Client: Which surface of the target does this minibinder cover?

Consultant: A stretch of β-sheet, with flanking helices and loops, on a DUF72 domain-containing protein from a Dehalococcoidia bacterium. The structures and binding effects here may be plausible, but all are computed and none measured.

Client: These are the starting sequences.

Target: MVIEFRNARWLRSEVFDWLRQNELGFCCVDEPPLPNLLPPLAEATTKISYVRFHGRNSAKWWQHEQAYERYDYSYTPQELSEWLPKIQKLDSVAEKTFIFANNHWRGQAVSTIRQLRLMLD

Binder: QESAEAFALLALPPDPNGIIIVLVITKDKNGKRTIRIIEFRVSKDESDGEILRRLFRIVDKLEAADQ

Predicted structure:
Amino acid sequence: MVIEFRNARWLRSEVFDWLRQNELGFCCVDEPPLPNLLPPLAEATTKISYVRFHGRNSAKWWQHEQAYERYDYSYTPQELSEWLPKIQKLDSVAEKTFIFANNHWRGQAVSTIRQLRLMLD
Amino acid sequence: QESAEAFALLALPPDPNGIIIVLVITKDKNGKRTIRIIEFRVSKDESDGEILRRLFRIVDKLEAADQ
């Protein structure tokens, strides 16, 4: 079981303690730096780490004509490189790390995952 | 809006026969890392829990094959 929070107010030590006590995973996220959204905090609460890349489409995050526009984002190598030390931190404490990409449009999620794979080699 | 939800389905393509793609890092008993990309088809009728259990089963089989 893993929980993805949608508001940064949940990022408190007592919440992380509760997750650990109940063997619930914490899902790390990469999303736009907007009010109340989660920062890219790398934390594992079980032996399984989870990371989700939502895309950093600040302009279309709250306002868009079509739902896919929120996730229409292509990460740069520089943006992904910010996660290399964070993934290493997660890997140092977890037995398994799962990395998902939610920026689906035009195969961008596939590109994100494949690029991360190469960078981690 | 706050949410404390179970893990949602992540990397669906835009069609109804979605395929998810996951990068998986595992470590064996000696600390050796293996990095894999797993792609598999999901149906819109599957819950996030069902998809995650299938993913774990795939990973377990791959780790067992490495033994």

Each variant is compared with the template, the best design so far. What about A6->G, L9->P and A11->G? Loop A6 grazes target M1 and V2, strand L9 grazes target R52, and loop A11 has no steady partner.

Consultant: The predicted effect is positive, so this becomes the template. The backbones of P9 and G11 hydrogen-bond to target R52 and H104 respectively, while G6 makes no lasting contact. Proline's rigidity and glycine's flexibility may help the chain settle.

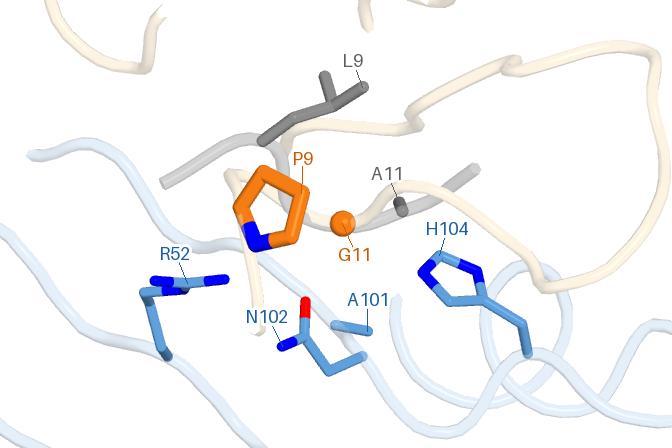
L9->P and A11->G near target R52 and H104, with old side chains gray, new ones orange and target residues blue. Dashes in these pictures mark polar contacts in a single prediction; some don't hold up in repeat predictions, and the text doesn't count them.

Client: Next come A8->E, P13->V and D48->S. Strand A8's backbone bonds to target R52, loop P13 touches target H104, and helical D48 has no partner.

Consultant: This is expected to enhance affinity and is carried forward. E8 pairs backbones with target E4 and forms a salt bridge with target R6; V13's backbone bonds to H104, and S48 stays free. Binder G6 and L10 also gain backbone pairing, suggesting a better-aligned strand.

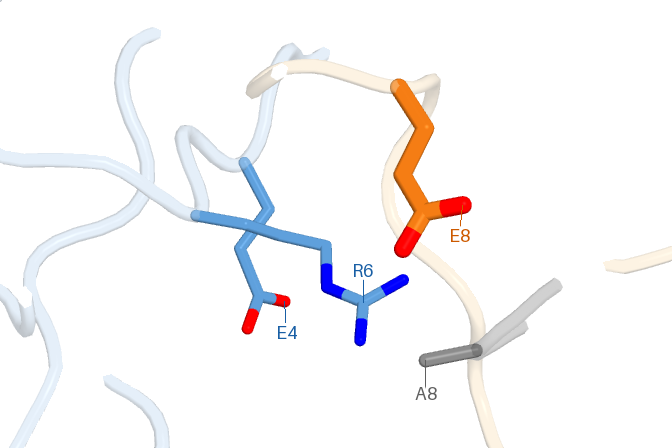
A8->E beside target E4 and R6, with the old binder laid onto the new pose.

Client: And L12->W, V22->M, I25->M and K27->N? Loop L12 touches target F100. On the second strand, V22 contacts target F98 and F100, I25 pairs with target T97, and K27 bonds to the backbone of target D91, A94 and E95.

Consultant: They are predicted to weaken binding greatly, so the template stays. W12 and M22 touch F100, and M25 reaches target I87, D91 and L120, but N27 loses its contacts. That lost anchor may matter, as may crowding by larger side chains.

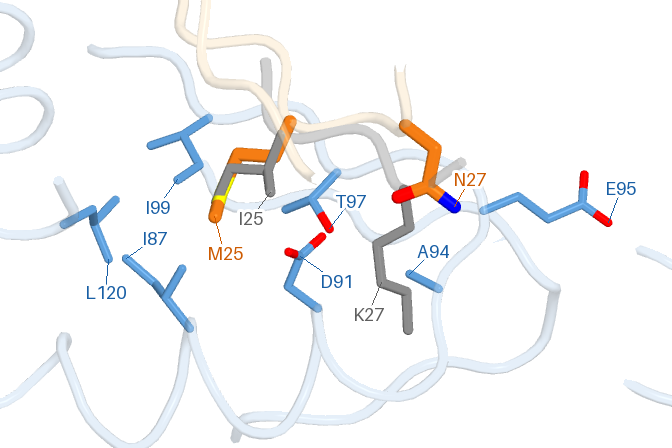
I25->M and K27->N near target I87, D91, E95 and T97.

Client: What of F7->M and L10->I? Strand F7 lies on target I3 and F5; loop L10 pairs with target V2 and touches C27.

Consultant: The pair is expected to enhance affinity and joins the template. M7 contacts target F5, W10 and W18, while I10 adds target R52. Flexible methionine plausibly fits this aromatic cluster well, though neither edit appears alone.

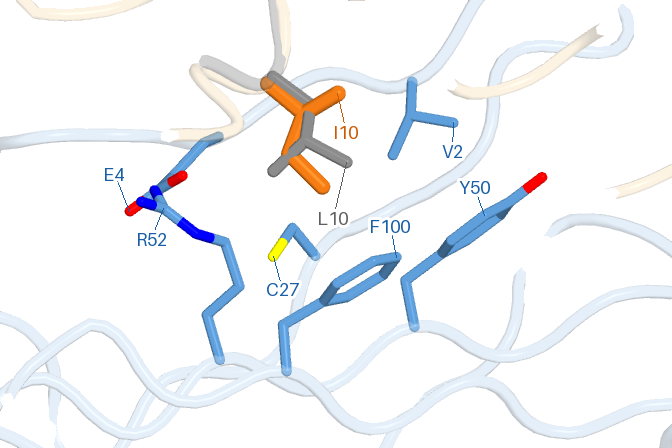
L10->I among target V2, C27 and R52.

Client: Suppose M7->F, E8->S and V13->R. M7 sits in that cluster, E8 meets target E4 and R6, and V13 bonds to target H104.

Consultant: Predicted affinity is essentially unchanged, and the template stands. F7 trades W18 for target I3, S8 keeps only the backbone pairing, and R13 adds target Y71 and N102. Gains and losses may cancel.

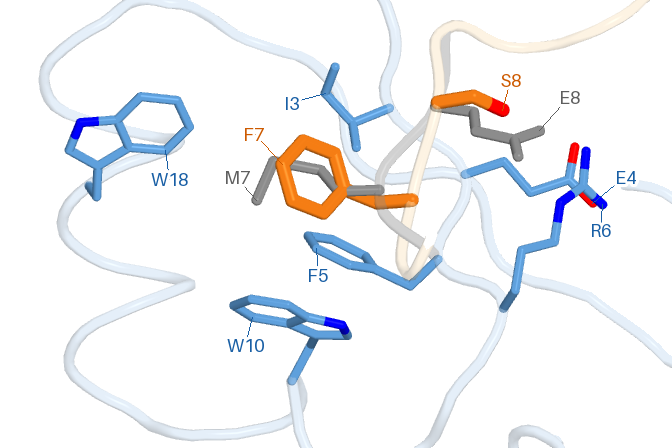
M7->F and E8->S near target F5, R6, W10 and W18.

Client: How about P9->T, L12->A and L23->D? P9 touches target M1 and L12 target F100. Second-strand L23 pairs with target I99 and rests against I113, L116 and R117.

Consultant: The predicted effect is strongly negative, and they are dropped. T9 and A12 keep their partners, but D23 loses L116. Burying a carboxylate among mostly nonpolar groups is the likely cost.

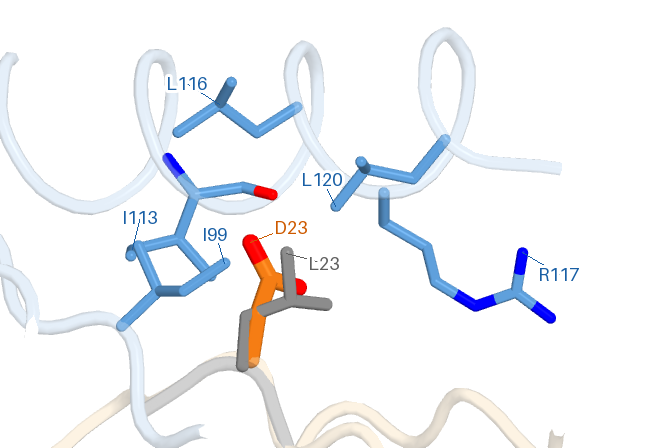
L23->D facing target I99, I113, L116 and R117.

Client: Then G11->Y, L23->R and V24->S? G11's backbone bonds to target R52, L23 fills that nonpolar site, and its strand neighbor V24 touches target F98.

Consultant: These are expected to reduce affinity sharply and are discarded. No reliable complex emerges, so the new contacts are unknown. A buried charge at 23, a polar group at 24 or bulk at 11 could each interfere.

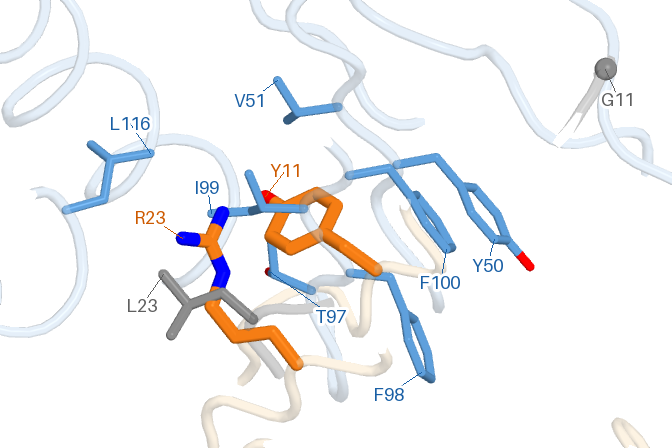
L23->R and G11->Y near target Y50, I99 and L116, with the variant laid onto the earlier design's pose.

Client: Consider K27->R, R33->I and F56->L. K27 grips the target loop after D91, third-strand R33 forms a salt bridge with D91, and helical F56 covers target I48 and F98.

Consultant: The predicted effect is neutral, so nothing is adopted. I33 only grazes D91, but R27 takes over the salt bridge, which may compensate. L56 keeps both partners and adds target K96.

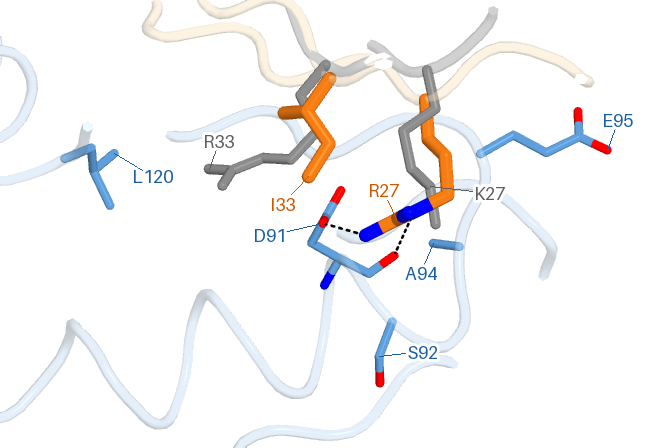
K27->R and R33->I around target D91, A94 and E95.

Client: What happens with E8->L and I25->D? E8 meets target E4 and R6, while I25 pairs with and leans on target T97.

Consultant: Binding is predicted to weaken severely, with no dependable placement of the binder, and the template is retained. Aspartate is a poor strand former and would lie near acidic target D91, making it a plausible suspect.

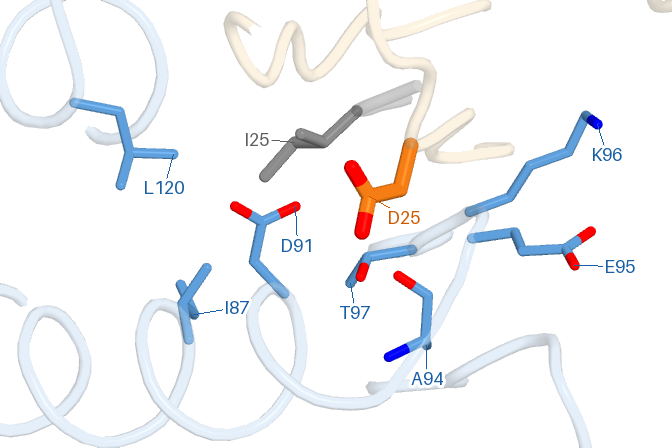
I25->D near target I87, D91 and T97, with the variant laid onto the earlier design's pose.

Client: Now E5->W, I21->R, V22->T and I35->G. Loop E5's backbone bonds to target R9 and W10. Second-strand I21 touches target V110 and I113, V22 touches F98 and F100, and third-strand I35 contacts target R117 and L120.

Consultant: The set is expected to reduce affinity and is left behind. W5 leans on W10 and T22 bonds to target I99's backbone, but R21 loses I113 and G35 scarcely reaches R117. Thinner coverage of the target's helix probably contributes.

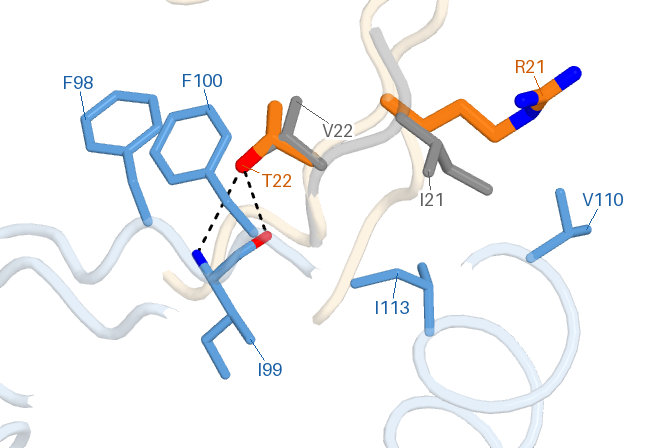
I21->R and V22->T near target F100, V110 and I113.

Client: And D15->Q, V24->L and L55->M? Loop D15 touches target H104, V24 touches F98, and helical L55 covers F98 and F100.

Consultant: A large loss of affinity is predicted, so the template holds. Q15 only brushes target H104 and V110, while L24 and M55 keep their partners. The contacts don't explain a drop this large.

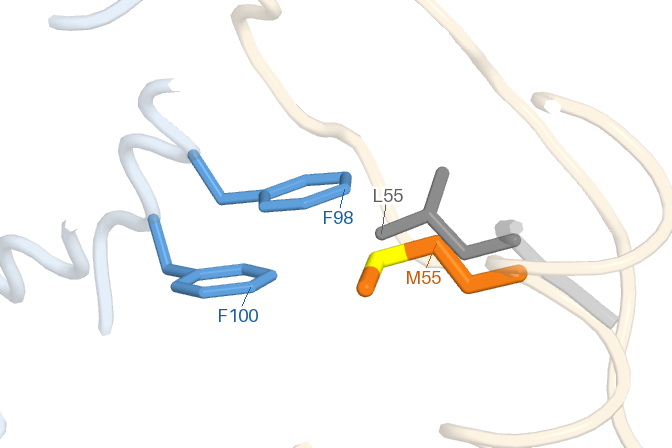
L55->M against target F98 and F100.

Client: What do T26->V and F56->K do? Second-strand T26 touches target K96, and F56 covers target I48 and F98.

Consultant: They leave predicted binding about level and aren't kept. Both retain their partners; lysine's hydrocarbon stem can apparently stand in for the ring.

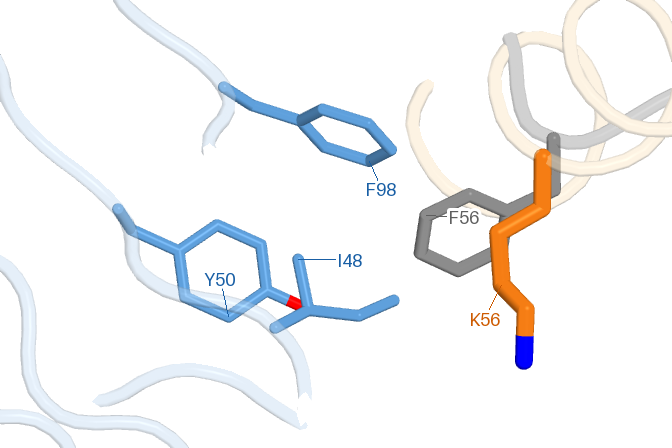
F56->K beside target I48, Y50 and F98.

Client: Take E8->K, P9->F, P14->S and I35->Y. E8 meets target E4 and R6, P9 touches target M1, loop P14 grazes target H104, and I35 contacts target R117 and L120.

Consultant: The predicted effect is heavily negative, leaving the template in place. F9 adds target I3, S14 still grazes H104, and Y35's side chain shifts from R117 toward target D121. K8 puts a positive charge beside R6, which may repel it, and losing the prolines may loosen the chain.

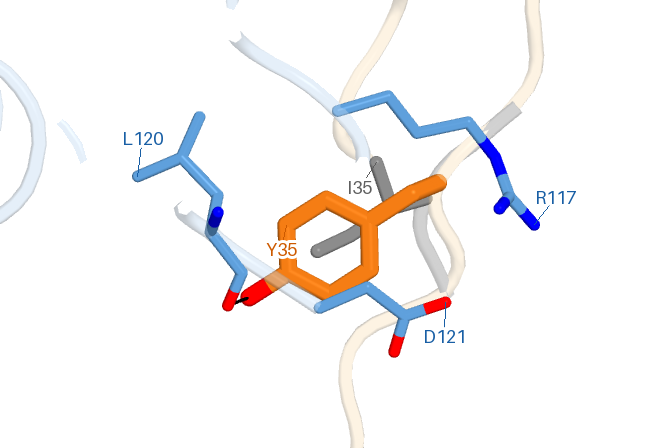
I35->Y near target R117, L120 and D121.

Client: How do E5->Q and E39->Y fare? E5's backbone bonds to target R9 and W10; third-strand E39 skims target R114.

Consultant: No real change in affinity is expected, and neither is adopted. Q5 keeps only the W10 bond, while Y39 touches target V110 and hydrogen-bonds to R114. These peripheral positions seem tolerant.

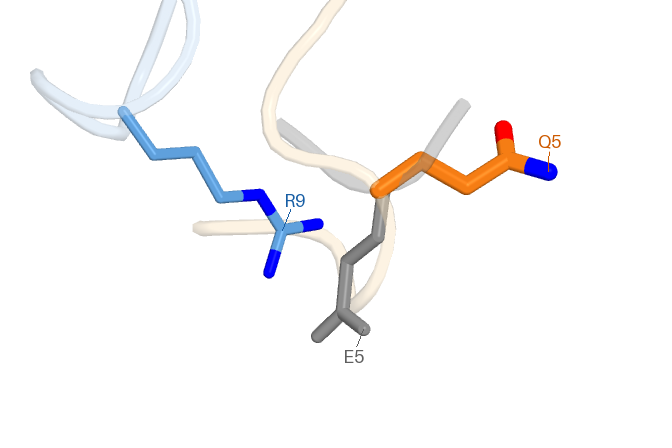
E5->Q beside target R9.

Client: What about E5->P, I20->L, V22->A and F56->K? E5 bonds to target R9 and W10, second-strand I20 touches target F100, V22 touches F98 and F100, and F56 covers I48 and F98.

Consultant: This combination is predicted to strengthen binding and becomes the template. P5 keeps the W10 bond, L20 and A22 touch F100, and K56 retains both partners. Binder L52, in the helix, gains target V2 and Y50. Perhaps the smaller A22 lets the helix settle, but no single edit can be credited.

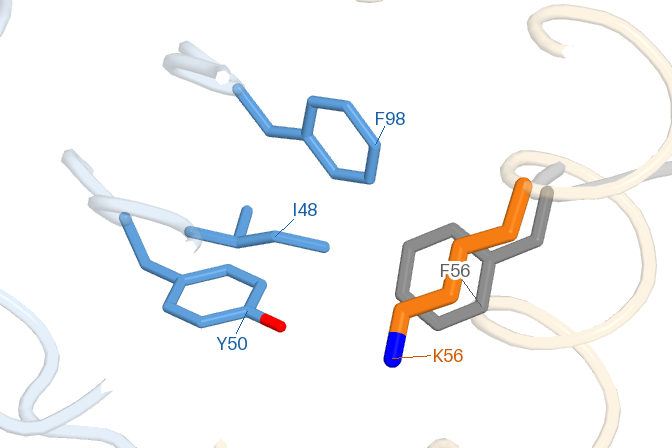
F56->K next to target I48, Y50 and F98.

Client: Then D15->F, L23->Q and K56->V? D15 touches target H104, L23 sits among target I99, I113, L116 and R117, and K56 covers target I48 and F98.

Consultant: They are expected to reduce affinity markedly and are rejected. F15 adds target A109 and V110, but V56 loses I48, and Q23 loses L116 while bonding to R117's backbone. Even an uncharged polar group seems unwelcome at 23.

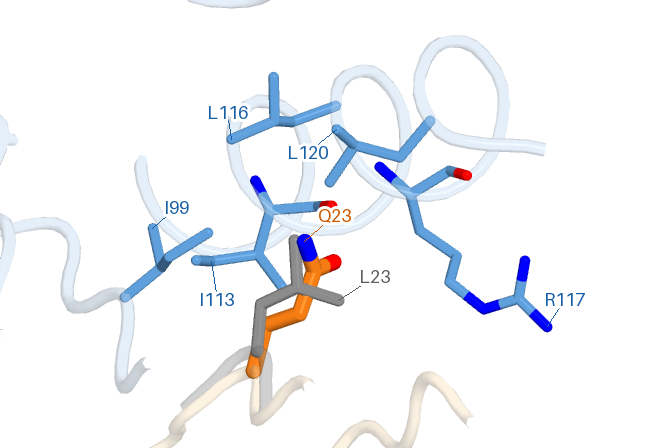
L23->Q among target I99, I113, L116 and R117.

Client: And G11->N, I21->T and K44->P? G11's backbone bonds to target E4 and R52, I21 touches target V110 and I113, and loop K44 has no partner.

Consultant: Predicted binding hardly moves, so the template continues. N11 keeps the R52 bond, T21 keeps I113, and P44 stays clear. Threonine, branched like isoleucine, may preserve enough of the fit.

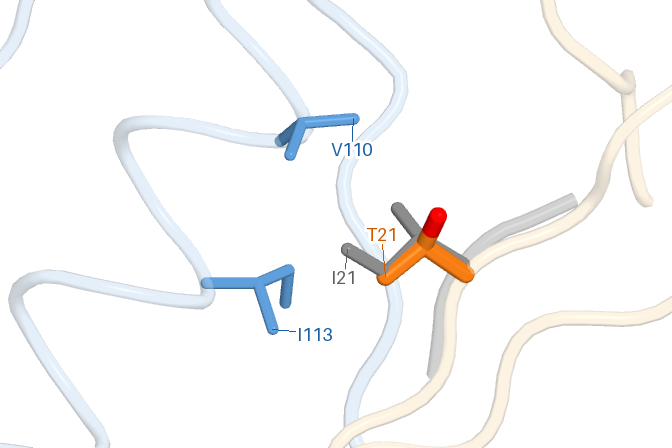
I21->T beside target V110 and I113.

Client: What of R33->N, I37->S, L52->D and E63->W? R33 and helical E63 form salt bridges with target D91 and K96 respectively. Third-strand I37 lies on target I113, R114 and R117, and L52 on target V2, Y50 and F100.

Consultant: The predicted effect is severely negative, and no trustworthy complex forms. Removing salt bridges while making nonpolar contacts polar probably undermines the interface, so these are dropped too.

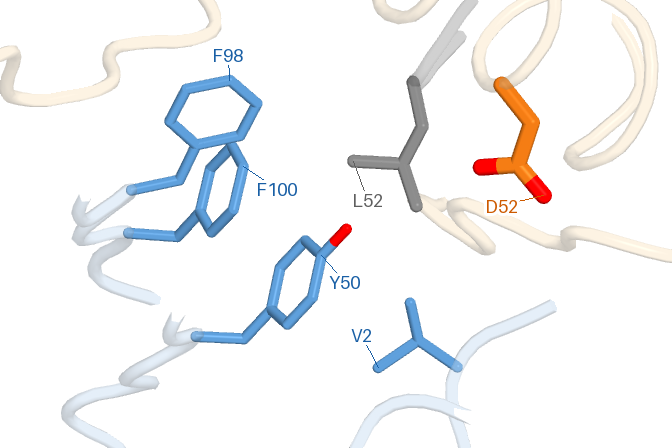
L52->D near target V2, Y50 and F100, with the variant laid onto the earlier design's pose.

Client: Which design comes out best?

Consultant: The template completed by E5->P, I20->L, V22->A and F56->K. It is predicted to bind far more strongly than the start, with a confidently modelled interface.

Its sequence: QESAPGMEPIGLVPDPNGILIALVITKDKNGKRTIRIIEFRVSKDESSGEILRRLKRIVDKLEAADQ

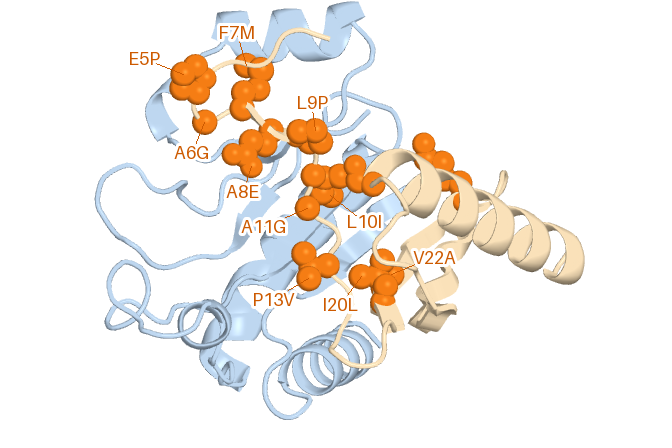
The whole final complex, with the target pale blue, the binder pale orange and side chains that differ from the start as orange spheres.

Client: So what does this target want?

Consultant: The predictions favor backbone pairing along both exposed strand edges: binder 6, 8 and 10 with target R6, E4 and V2, and binder 23, 25 and 27 with target I99, T97 and E95. They favor nonpolar side chains at binder 7 for the aromatic cluster, at 23, 25, 35 and 37 toward the target's helices, and at 20, 24, 52 and 55 over target F98 and F100. Binder 22 does well small, and 56 accepts phenylalanine, leucine or lysine. At the rim, they favor a basic residue at 27 or 33 near target D91, and glutamate at 63 for target K96.

Avoid polar or charged replacements for binder L23, aspartate at 25 or 52, and added bulk at 22 or 24. Those edits all came with others, so each warning remains an inference.